Researcher: The target is a DUF4240 domain-containing protein from Gemmataceae, possibly just one domain of it.

Target sequence: MVNDDDVRVEFDPEREIPEWFWDRIDQGGHDPVRFLEVARQMDRTALAELIRLFDELANLFVHPPFRPPFPTLDAYLEDTGYWVLSQGKDFFHRVWQDPASFWDLKRRDVSVTLAEQSFQGIPDSVWAERFPDEDVPGHRQA

Starting minibinder: DEEDEEKANKLMKIVKSMLHELKRAGNRMTAEEFKEAMNKTVEKAMKLVNSRIKDEEFKEMLKVEVIKKFNQVNILMTYLLKERERARERER

Here is the predicted structure of the unmutated complex.
């Protein structure tokens, strides 16, 4: 079957997302403080890869079919994507297979709650702590 | 309408850049200095939203997202800065 304008046509999570990423998320255990310690233990190269990958994966949700048919902001979709990823591999796959469930996360209200349960920005903050004279590694390239 | 959406997304990229710089600069600050810098940065971001976005729907969406982004940064940075102070006190 020919797929629509759908980000899932060009991105296969089982092939494209390395197991080490999910291992790091699982080590966080839904606890931002614990995930901060996970990031602190990573070497420079691994931390840069985590920052880049986390951002790239969250950005998948900015595109159809996860982009809703109503007005929204790229940043809001990206934030929700970070939260989805922070919940782990199984939850991510359930959302990936059912884009309408992404819309049902009650976008506006969820953003406050998601900040407390999301790992978004934690690797970036650890980078800024350890390498204060360097820009955070590029998340998206033009 | 679509022009306003594009403007709103572009403005959020500017806000993200302001946040990256604030986080970078914040590592050389006390928690209190960071709080002050955060407040000034939020004020600046809100002025940009009010001046550049005319569509009330997108203006409101932007204001909510700006507050959320700054709150996320505030929580994380305040935690890190206070933790660093405690660690230095333990080593003395």
């Amino acid at each position: 079957m020919v797929n629509d304008d759908d980000v899932r046509v060009e991105f296969d999570p089982e092939r494209e997302i390395p197991e080490w990423f999910w291992d790091r998320i699982d080590q966080g255990g839904h606890d931002p403080v614990r995930f901060l310690e996970v990031a602190r233990q990573m070497d420079r190269t691994a931390l840069a890869e985590l920052i880049r990958l986390f951002d790239e994966l969250a950005n998948l949700f900015v595109h159809p079919p996860f982009r809703p048919p109503f007005p929204t902001l790229d940043a809001y979709l990206e934030d929700t994507g970070y939260w989805v990823l922070s919940q782990g591999k199984d939850f991510f796959h359930r959302v990936w297979q059912d884009p309408a469930s992404f819309w049902d996360l009650k976008r506006r209200d969820v953003s406050v709650t998601l900040a407390e349960q999301s790992f978004q920005g934690i690797p970036d903050s650890v980078w800024a702590e350890r390498f204060p004279d360097e820009d955070v590694p590029g998340h998206r390239q033009a | 309408d679509e022009e306003d959406e594009e403007k709103a997304n572009k403005l959020m990229k500017i806000v993200k850049s302001m946040l990256h710089e604030l986080k970078r600069a914040g590592n050389r600050m006390t928690a209190e200095e960071f709080k002050e810098a955060m407040n000034k940065t939020v004020e600046k971001a809100m002025k940009l939203v009010n001046s550049r976005i005319k569509d009330e729907e997108f203006k409101e969406m932007l204001k909510v997202e700006v507050i959320k982004k700054f709150n996320q940064v505030n929580i994380l940075m305040t935690y890190l800065l206070k933790e660093r102070e405690r660690a230095r006190e333990r080593e003395r």

Where is the site?

Modeller: It spans target helices bearing Leu36, Asp74 and Ile122, and loops bearing Pro71, Leu114 and Asp135. The binder faces it with helices 1 and 3. Every structure and binding outcome here is computed, not measured.

Researcher: On binder helix 1, Glu5 forms a salt bridge with target Arg67, and His20 rests against target His139. Would E5A with H20K likely compromise the binder's hold?

Modeller: Yes, it is predicted to weaken, and the mutant has no reliable placement. Alanine cannot form the bridge and lysine lacks a ring, but either swap could be responsible.

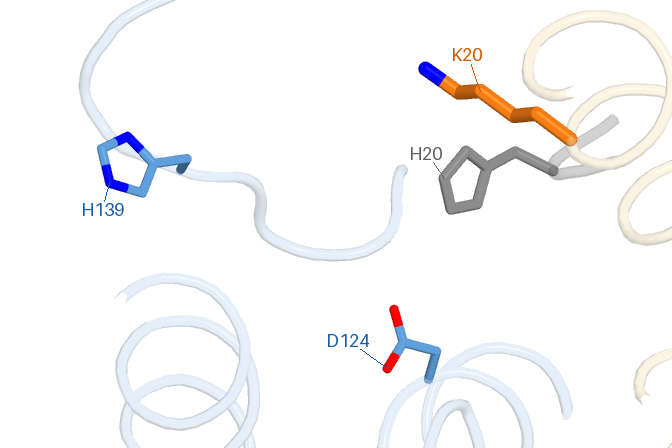
H20K near target Asp124 and His139, with the old side chain gray, the new one orange and target residues blue. Dashes in these pictures mark polar contacts in a single prediction; a bond that most other predictions lack is treated as absent in the text.

Researcher: On helix 3, Leu80 touches target Leu36, while Glu83 pairs with target Arg40 near the acidic Glu37 and Glu129. Which binds more tightly, the L80I, E83K mutant or the running best?

Modeller: The running best, by a wide predicted margin. The mutant's position is uncertain. Lysine might suit those glutamates but would repel Arg40, and isoleucine's branching may fit Leu36 poorly.

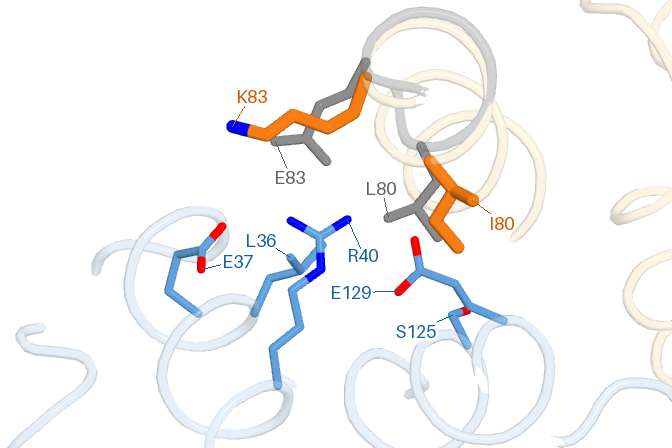
E83K and L80I laid onto the earlier design's pose, near target Leu36, Glu37, Arg40 and Glu129.

Researcher: Also on helix 3, Met61 lies against target Thr72 and Leu73, and Tyr79 against target Val33 and Leu36. If built, would the M61F, Y79I mutant beat the running best?

Modeller: Probably not; it should fall far short, with no dependable binding arrangement. A rigid ring may crowd position 61, or isoleucine may cover too little of the hydrophobic patch.

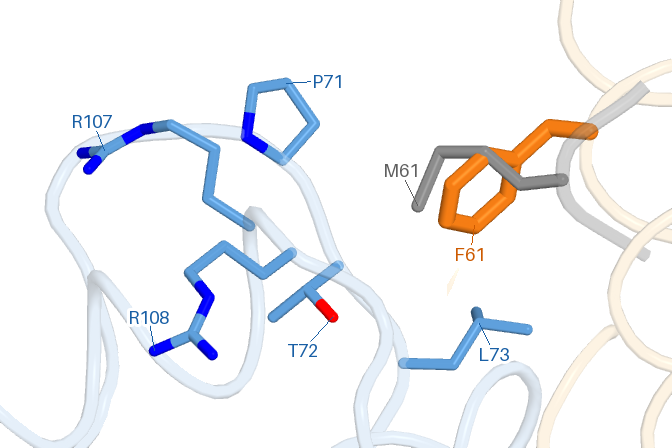
M61F near target Pro71, Thr72 and Leu73.

Researcher: E5D and Y79W change the binder's contacts with target Arg67 and with Val33 and Leu36. Is this mutant a stronger binder?

Modeller: No, it is predicted to be much weaker and cannot be placed with confidence. Both swaps keep their chemical class, so size may matter: aspartate is shorter, tryptophan bulkier.

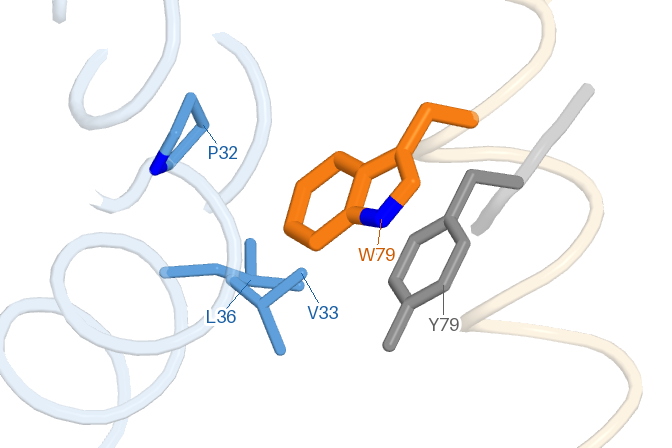
Y79W near target Pro32, Val33 and Leu36.

Researcher: Next to Glu5 and its Arg67 bridge, binder Asn9 touches target Asp74 and hydrogen-bonds to its backbone. Would E5H with N9R be a step backward?

Modeller: Yes, predicted binding worsens sharply, leaving no trustworthy complex. Arginine complements Asp74 in charge but may be too long for asparagine's close backbone contact. Histidine's share is unknown.

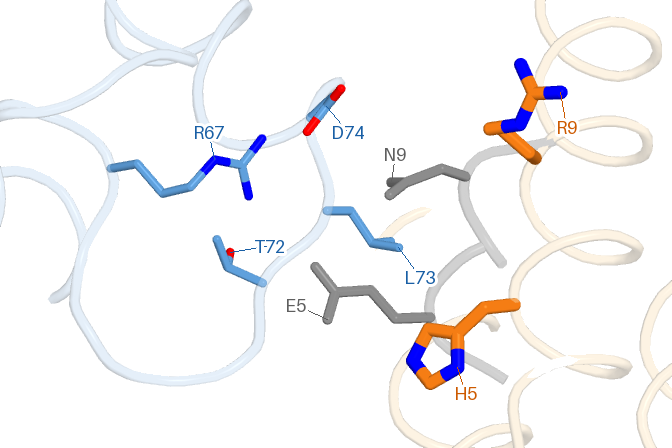
N9R and E5H near target Arg67, Leu73 and Asp74.

Researcher: Binder His20 meets target His139, and Arg24, a turn along, pairs with target Asp135. Say what H20L with R24I does to the interaction.

Modeller: It loosens it greatly in the prediction, and no clear docking emerges. Hydrophobic side chains probably suit this acidic loop poorly, since they cannot supply salt bridges or hydrogen bonds.

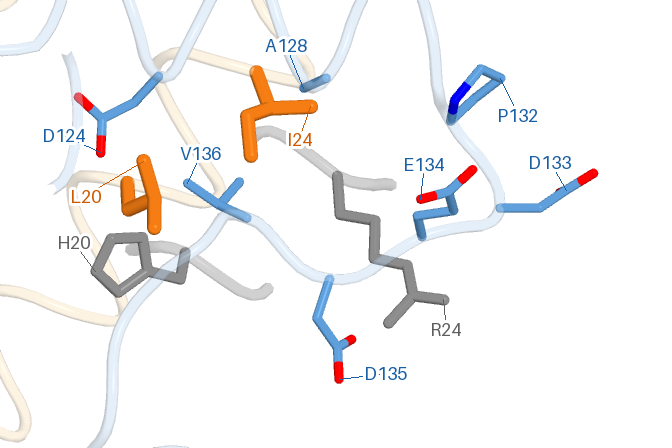
H20L and R24I near target Asp124, Asp133, Asp135 and Val136.

Researcher: Binder Arg28 bridges to target Asp133, and Glu83 to target Arg40. Would R28I with E83F likely compromise the hold?

Modeller: Yes, severely, going by the prediction, which leaves the placement unresolved. Both swaps remove a charge partner, and either loss could matter.

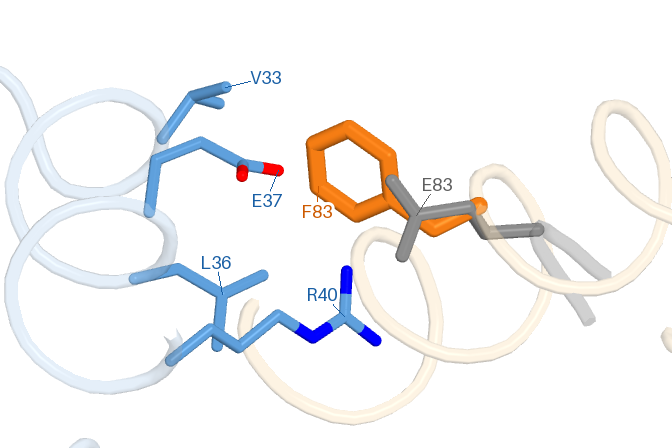
E83F near target Leu36, Glu37 and Arg40.

Researcher: Binder Glu5 pairs with target Arg67, and Asn27 hydrogen-bonds to the backbone of target Ala128. Compare the E5R, N27Q mutant with the running best: which binds more tightly?

Modeller: The mutant is predicted to, and becomes the running best. Arg5 sits near the like-charged Arg67 but forms a salt bridge with target Asp74, which gains another hydrogen bond from Asn9. Gln27 rests on target Ala128 and Pro132, while binder Phe58 and Gln72 lose contacts. The Arg67 bridge thus looks dispensable. Arginine may offer Asp74 a long, positive partner that alanine, aspartate and histidine do not, though N27Q could contribute too.

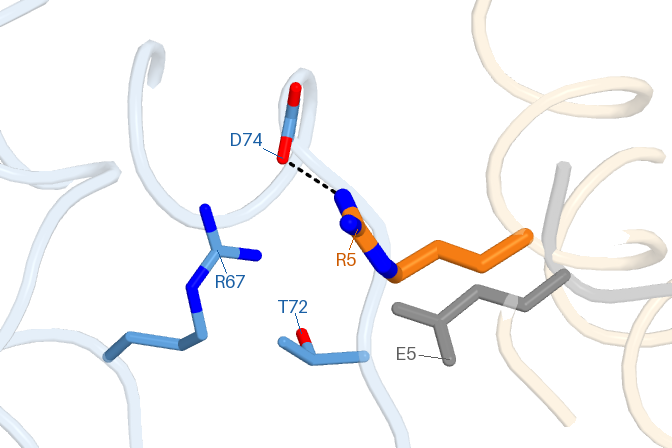
E5R near target Arg67, Thr72 and Asp74.

Researcher: Binder Arg24 now hydrogen-bonds to the backbone of target Pro132 and Asp133 besides bridging to Asp135. On helix 3, Ile75 touches target Thr113 and Leu114. Would an R24A, I75A mutant beat the running best?

Modeller: Probably not; it is expected to trail far behind. Ala24 only grazes Pro132, and Ala75 keeps no lasting contact. Methyl groups seem too short to replace either the polar network or the hydrophobic packing.

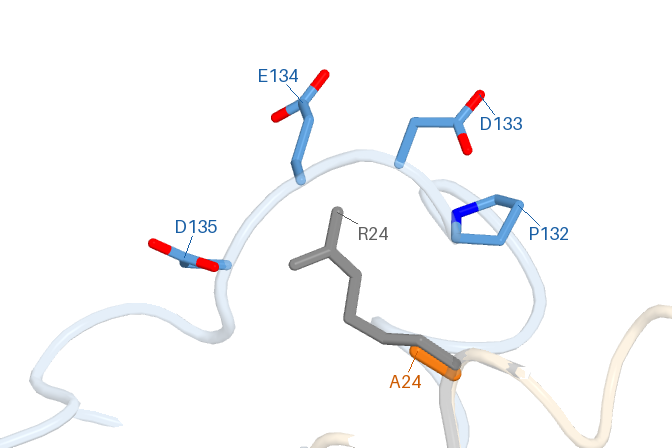
R24A near target Pro132, Asp133 and Asp135.

Researcher: Binder Asn9 hydrogen-bonds to target Asp74, and His20 now leans on target Asp135 and Val136. Is the N9H, H20R mutant stronger?

Modeller: No, far weaker in the prediction, with no convincing pose. As with arginine at 9, histidine may fail to reproduce the compact amide's bonding, though H20R clouds the cause.

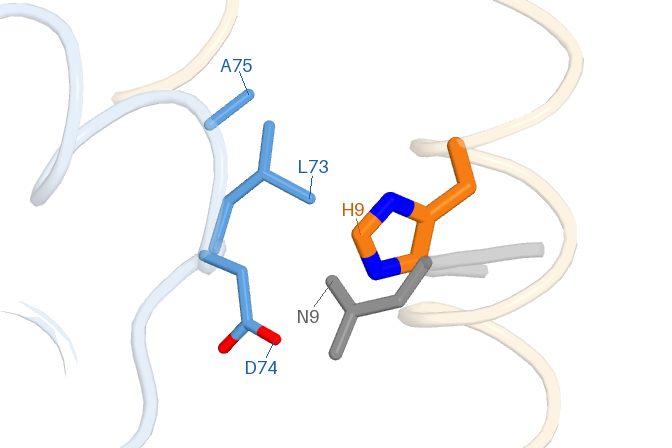
N9H near target Leu73, Asp74 and Ala75.

Researcher: Would H20S with E83V be a step backward? They replace the binder's ring against target Asp135 and Val136 and its partner for target Arg40.

Modeller: Yes, a large predicted one, and where the mutant sits is unclear. Lysine, phenylalanine and valine at 83 all forfeit the Arg40 pairing, and every replacement at 20 loses the ring. Either is a plausible cause, but neither position changes alone.

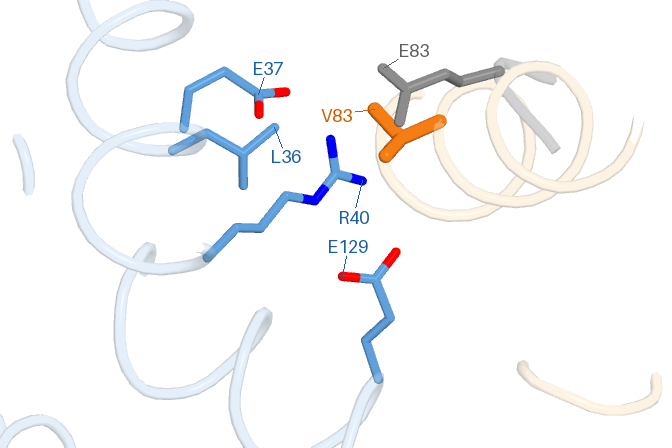
E83V laid onto the earlier design's pose, near target Leu36, Glu37, Arg40 and Glu129.

Researcher: Binder Met61 now touches target Pro71, Thr72, Leu73 and Tyr76, with a backbone hydrogen bond to Tyr76. On the same helix, Lys68 bridges to target Asp79 and Asp109. Say what M61L with K68R does.

Modeller: It tightens the modelled interaction, so both swaps carry forward. Leu61 sits on Pro71 and Leu73, and Arg68 lies against Tyr76. Binder Phe58 regains Pro71, and Glu65 reaches Leu73. Leucine may fit this hydrophobic spot better than flexible methionine or bulky phenylalanine, but the credit cannot be divided between the swaps.

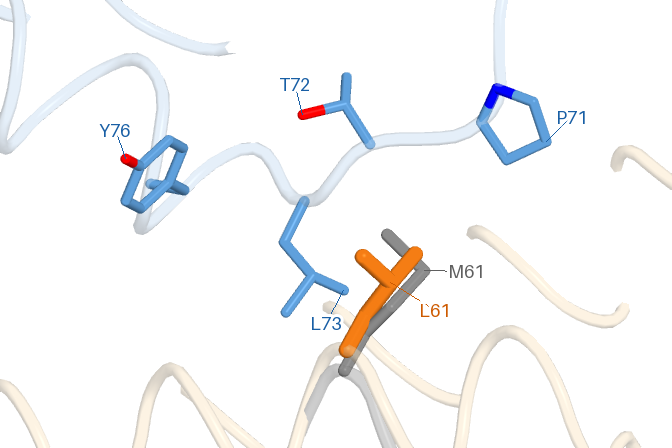
M61L near target Pro71, Leu73 and Tyr76.

Researcher: On helix 3, Gln72 touches target Ala115 and hydrogen-bonds to target Gln120, while Arg84 has no regular partner. Would Q72Y with R84H likely compromise the hold?

Modeller: Yes, a steep loss is predicted. Tyr72 lies against Gln120 and hydrogen-bonds to the backbone there and at target Ser118, while His84 stays unengaged. Binder Leu76 loses target Ser125, so the ring may disturb nearby packing despite its new bonds.

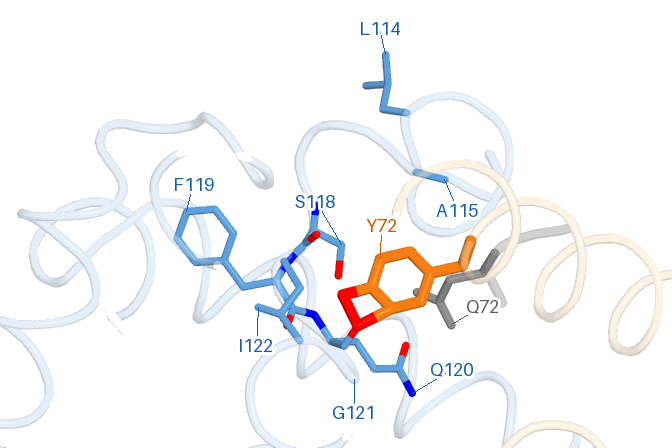
Q72Y near target Ala115, Ser118 and Gln120.

Researcher: Leu11 on helix 1 makes no lasting target contact, and Leu76 on helix 3 touches target Ile122 and Ser125. Which binds more tightly, the L11A, L76F mutant or the running best?

Modeller: The mutant, in the prediction, so it takes over as the running best. Phe76 keeps those partners and adds target Leu36 and Leu114, which binder Ile75 also gains. Some packing on target Ala75 and Tyr76 goes. The larger ring probably fills a hydrophobic hollow, although Ala11, still out of contact, could act indirectly.

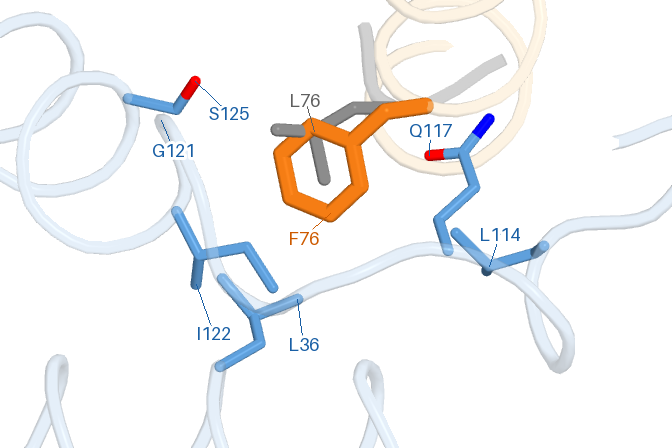
L76F near target Leu36, Leu114, Ile122 and Ser125.

Researcher: Met12 on helix 1 only brushes target Ala75, and Arg90 on helix 3 has no steady partner. If built, would the M12L, R90L mutant beat the running best?

Modeller: Probably not; the predicted shortfall is large. The new residues engage the target no more than the old, yet the binder shifts, and Arg5 and Asn9 lose their polar bonds to target Asp74. That loss may explain the drop, but the local contacts do not explain the shift.

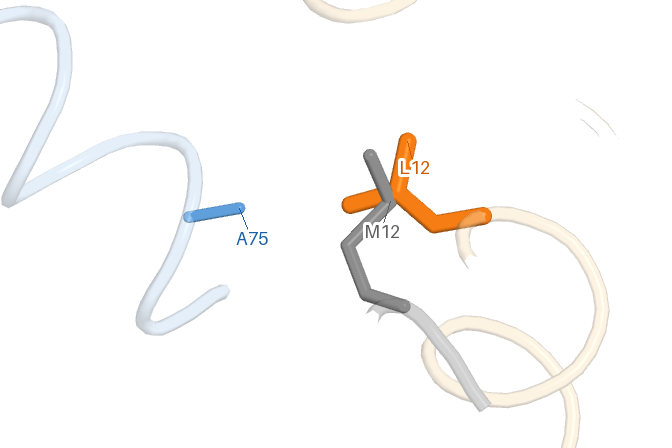
M12L near target Ala75.

Researcher: Ser17 on helix 1 skims target Gln141 and Ala142, and Phe58 on helix 3 rests on target Pro71. Is the S17G, F58D mutant stronger?

Modeller: No, it is expected to be far weaker, without a credible bound position. Aspartate puts a charge where a ring met proline, and glycine may destabilize the helix.

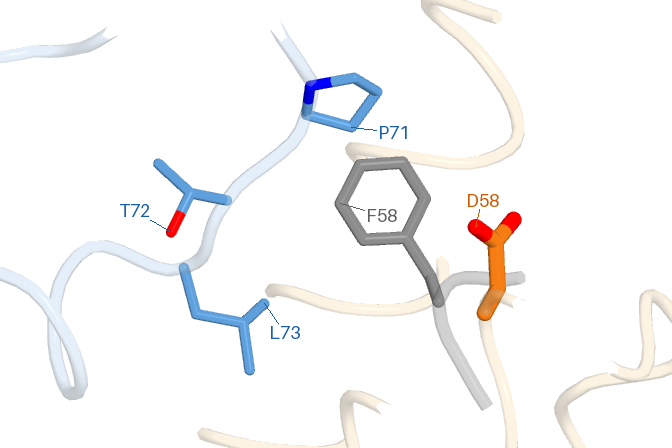
F58D near target Pro71, Thr72 and Leu73.

Researcher: Binder Glu65 touches target Leu73 and Tyr76, close to the like-charged target Asp79. Would E65H be a step backward, paired with S17H at that light contact with Gln141 and Ala142?

Modeller: Yes, modelled binding worsens greatly. His65 meets target Ala75 and Tyr76, with a backbone hydrogen bond to the latter, and His17 finds no stable partner. The binder moves, taking Phe58 and Leu61 off target Pro71 and bringing Glu21 near target Asp135. Those costs may outweigh any relief of repulsion at 65.

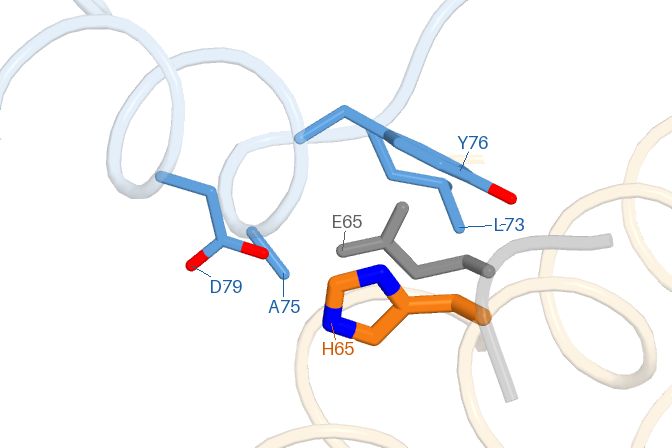
E65H near target Leu73, Ala75, Tyr76 and Asp79.

Researcher: Binder Met12 grazes target Ala75, and Leu62 on helix 3 lies against target Leu73. Say what M12L with L62A does.

Modeller: It loosens the predicted interaction. Leu12 now contacts Leu73 and Ala75, but Ala62 scarcely reaches Leu73, and binder Glu65 loses it. New packing elsewhere apparently fails to compensate. M12L appears in both this loss and the earlier one, so alanine cannot take sole blame.

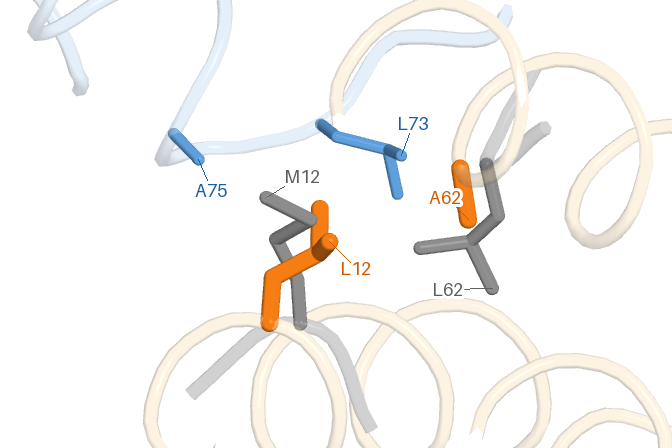
M12L and L62A near target Leu73 and Ala75.

Researcher: Which design comes out best overall?

Modeller: The one carrying E5R, L11A, N27Q, M61L, K68R and L76F. It is predicted to bind far better than the start, with a confidently modelled interface.

Final sequence: DEEDREKANKAMKIVKSMLHELKRAGQRMTAEEFKEAMNKTVEKAMKLVNSRIKDEEFKELLKVEVIRKFNQVNIFMTYLLKERERARERER

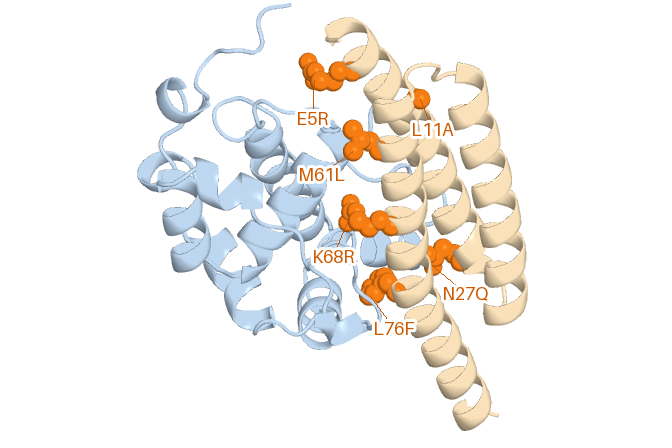
The whole final complex, with the target pale blue, the binder pale orange and side chains that differ from the start as orange spheres.

Researcher: What does this target want from a binder?

Modeller: The predictions favor a largely polar contact face on helix 1: Arg5 and the compact amide of Asn9 at target Asp74, Lys16 at Glu78, His20 at His139 and Arg24 at Asp135.

On helix 3, they favor well-fitted hydrophobic side chains. Binder Phe58, Leu61 and Leu62 cover target Pro71 and Leu73, while Ile75, Phe76, Tyr79 and Leu80 cover the patch around target Val33, Leu36, Leu114 and Ile122. Charges complete the fit, with binder Arg68 and Lys69 pairing with target Asp79, and Glu83 with target Arg40.

Because the swaps come in pairs, single-position lessons are tentative. Still, the predictions argue against trimming hydrophobic contacts to alanine, placing a charge at 58, adding rings at 61, 65 or 72, or replacing Asn9, His20, Arg24, Tyr79 or Glu83.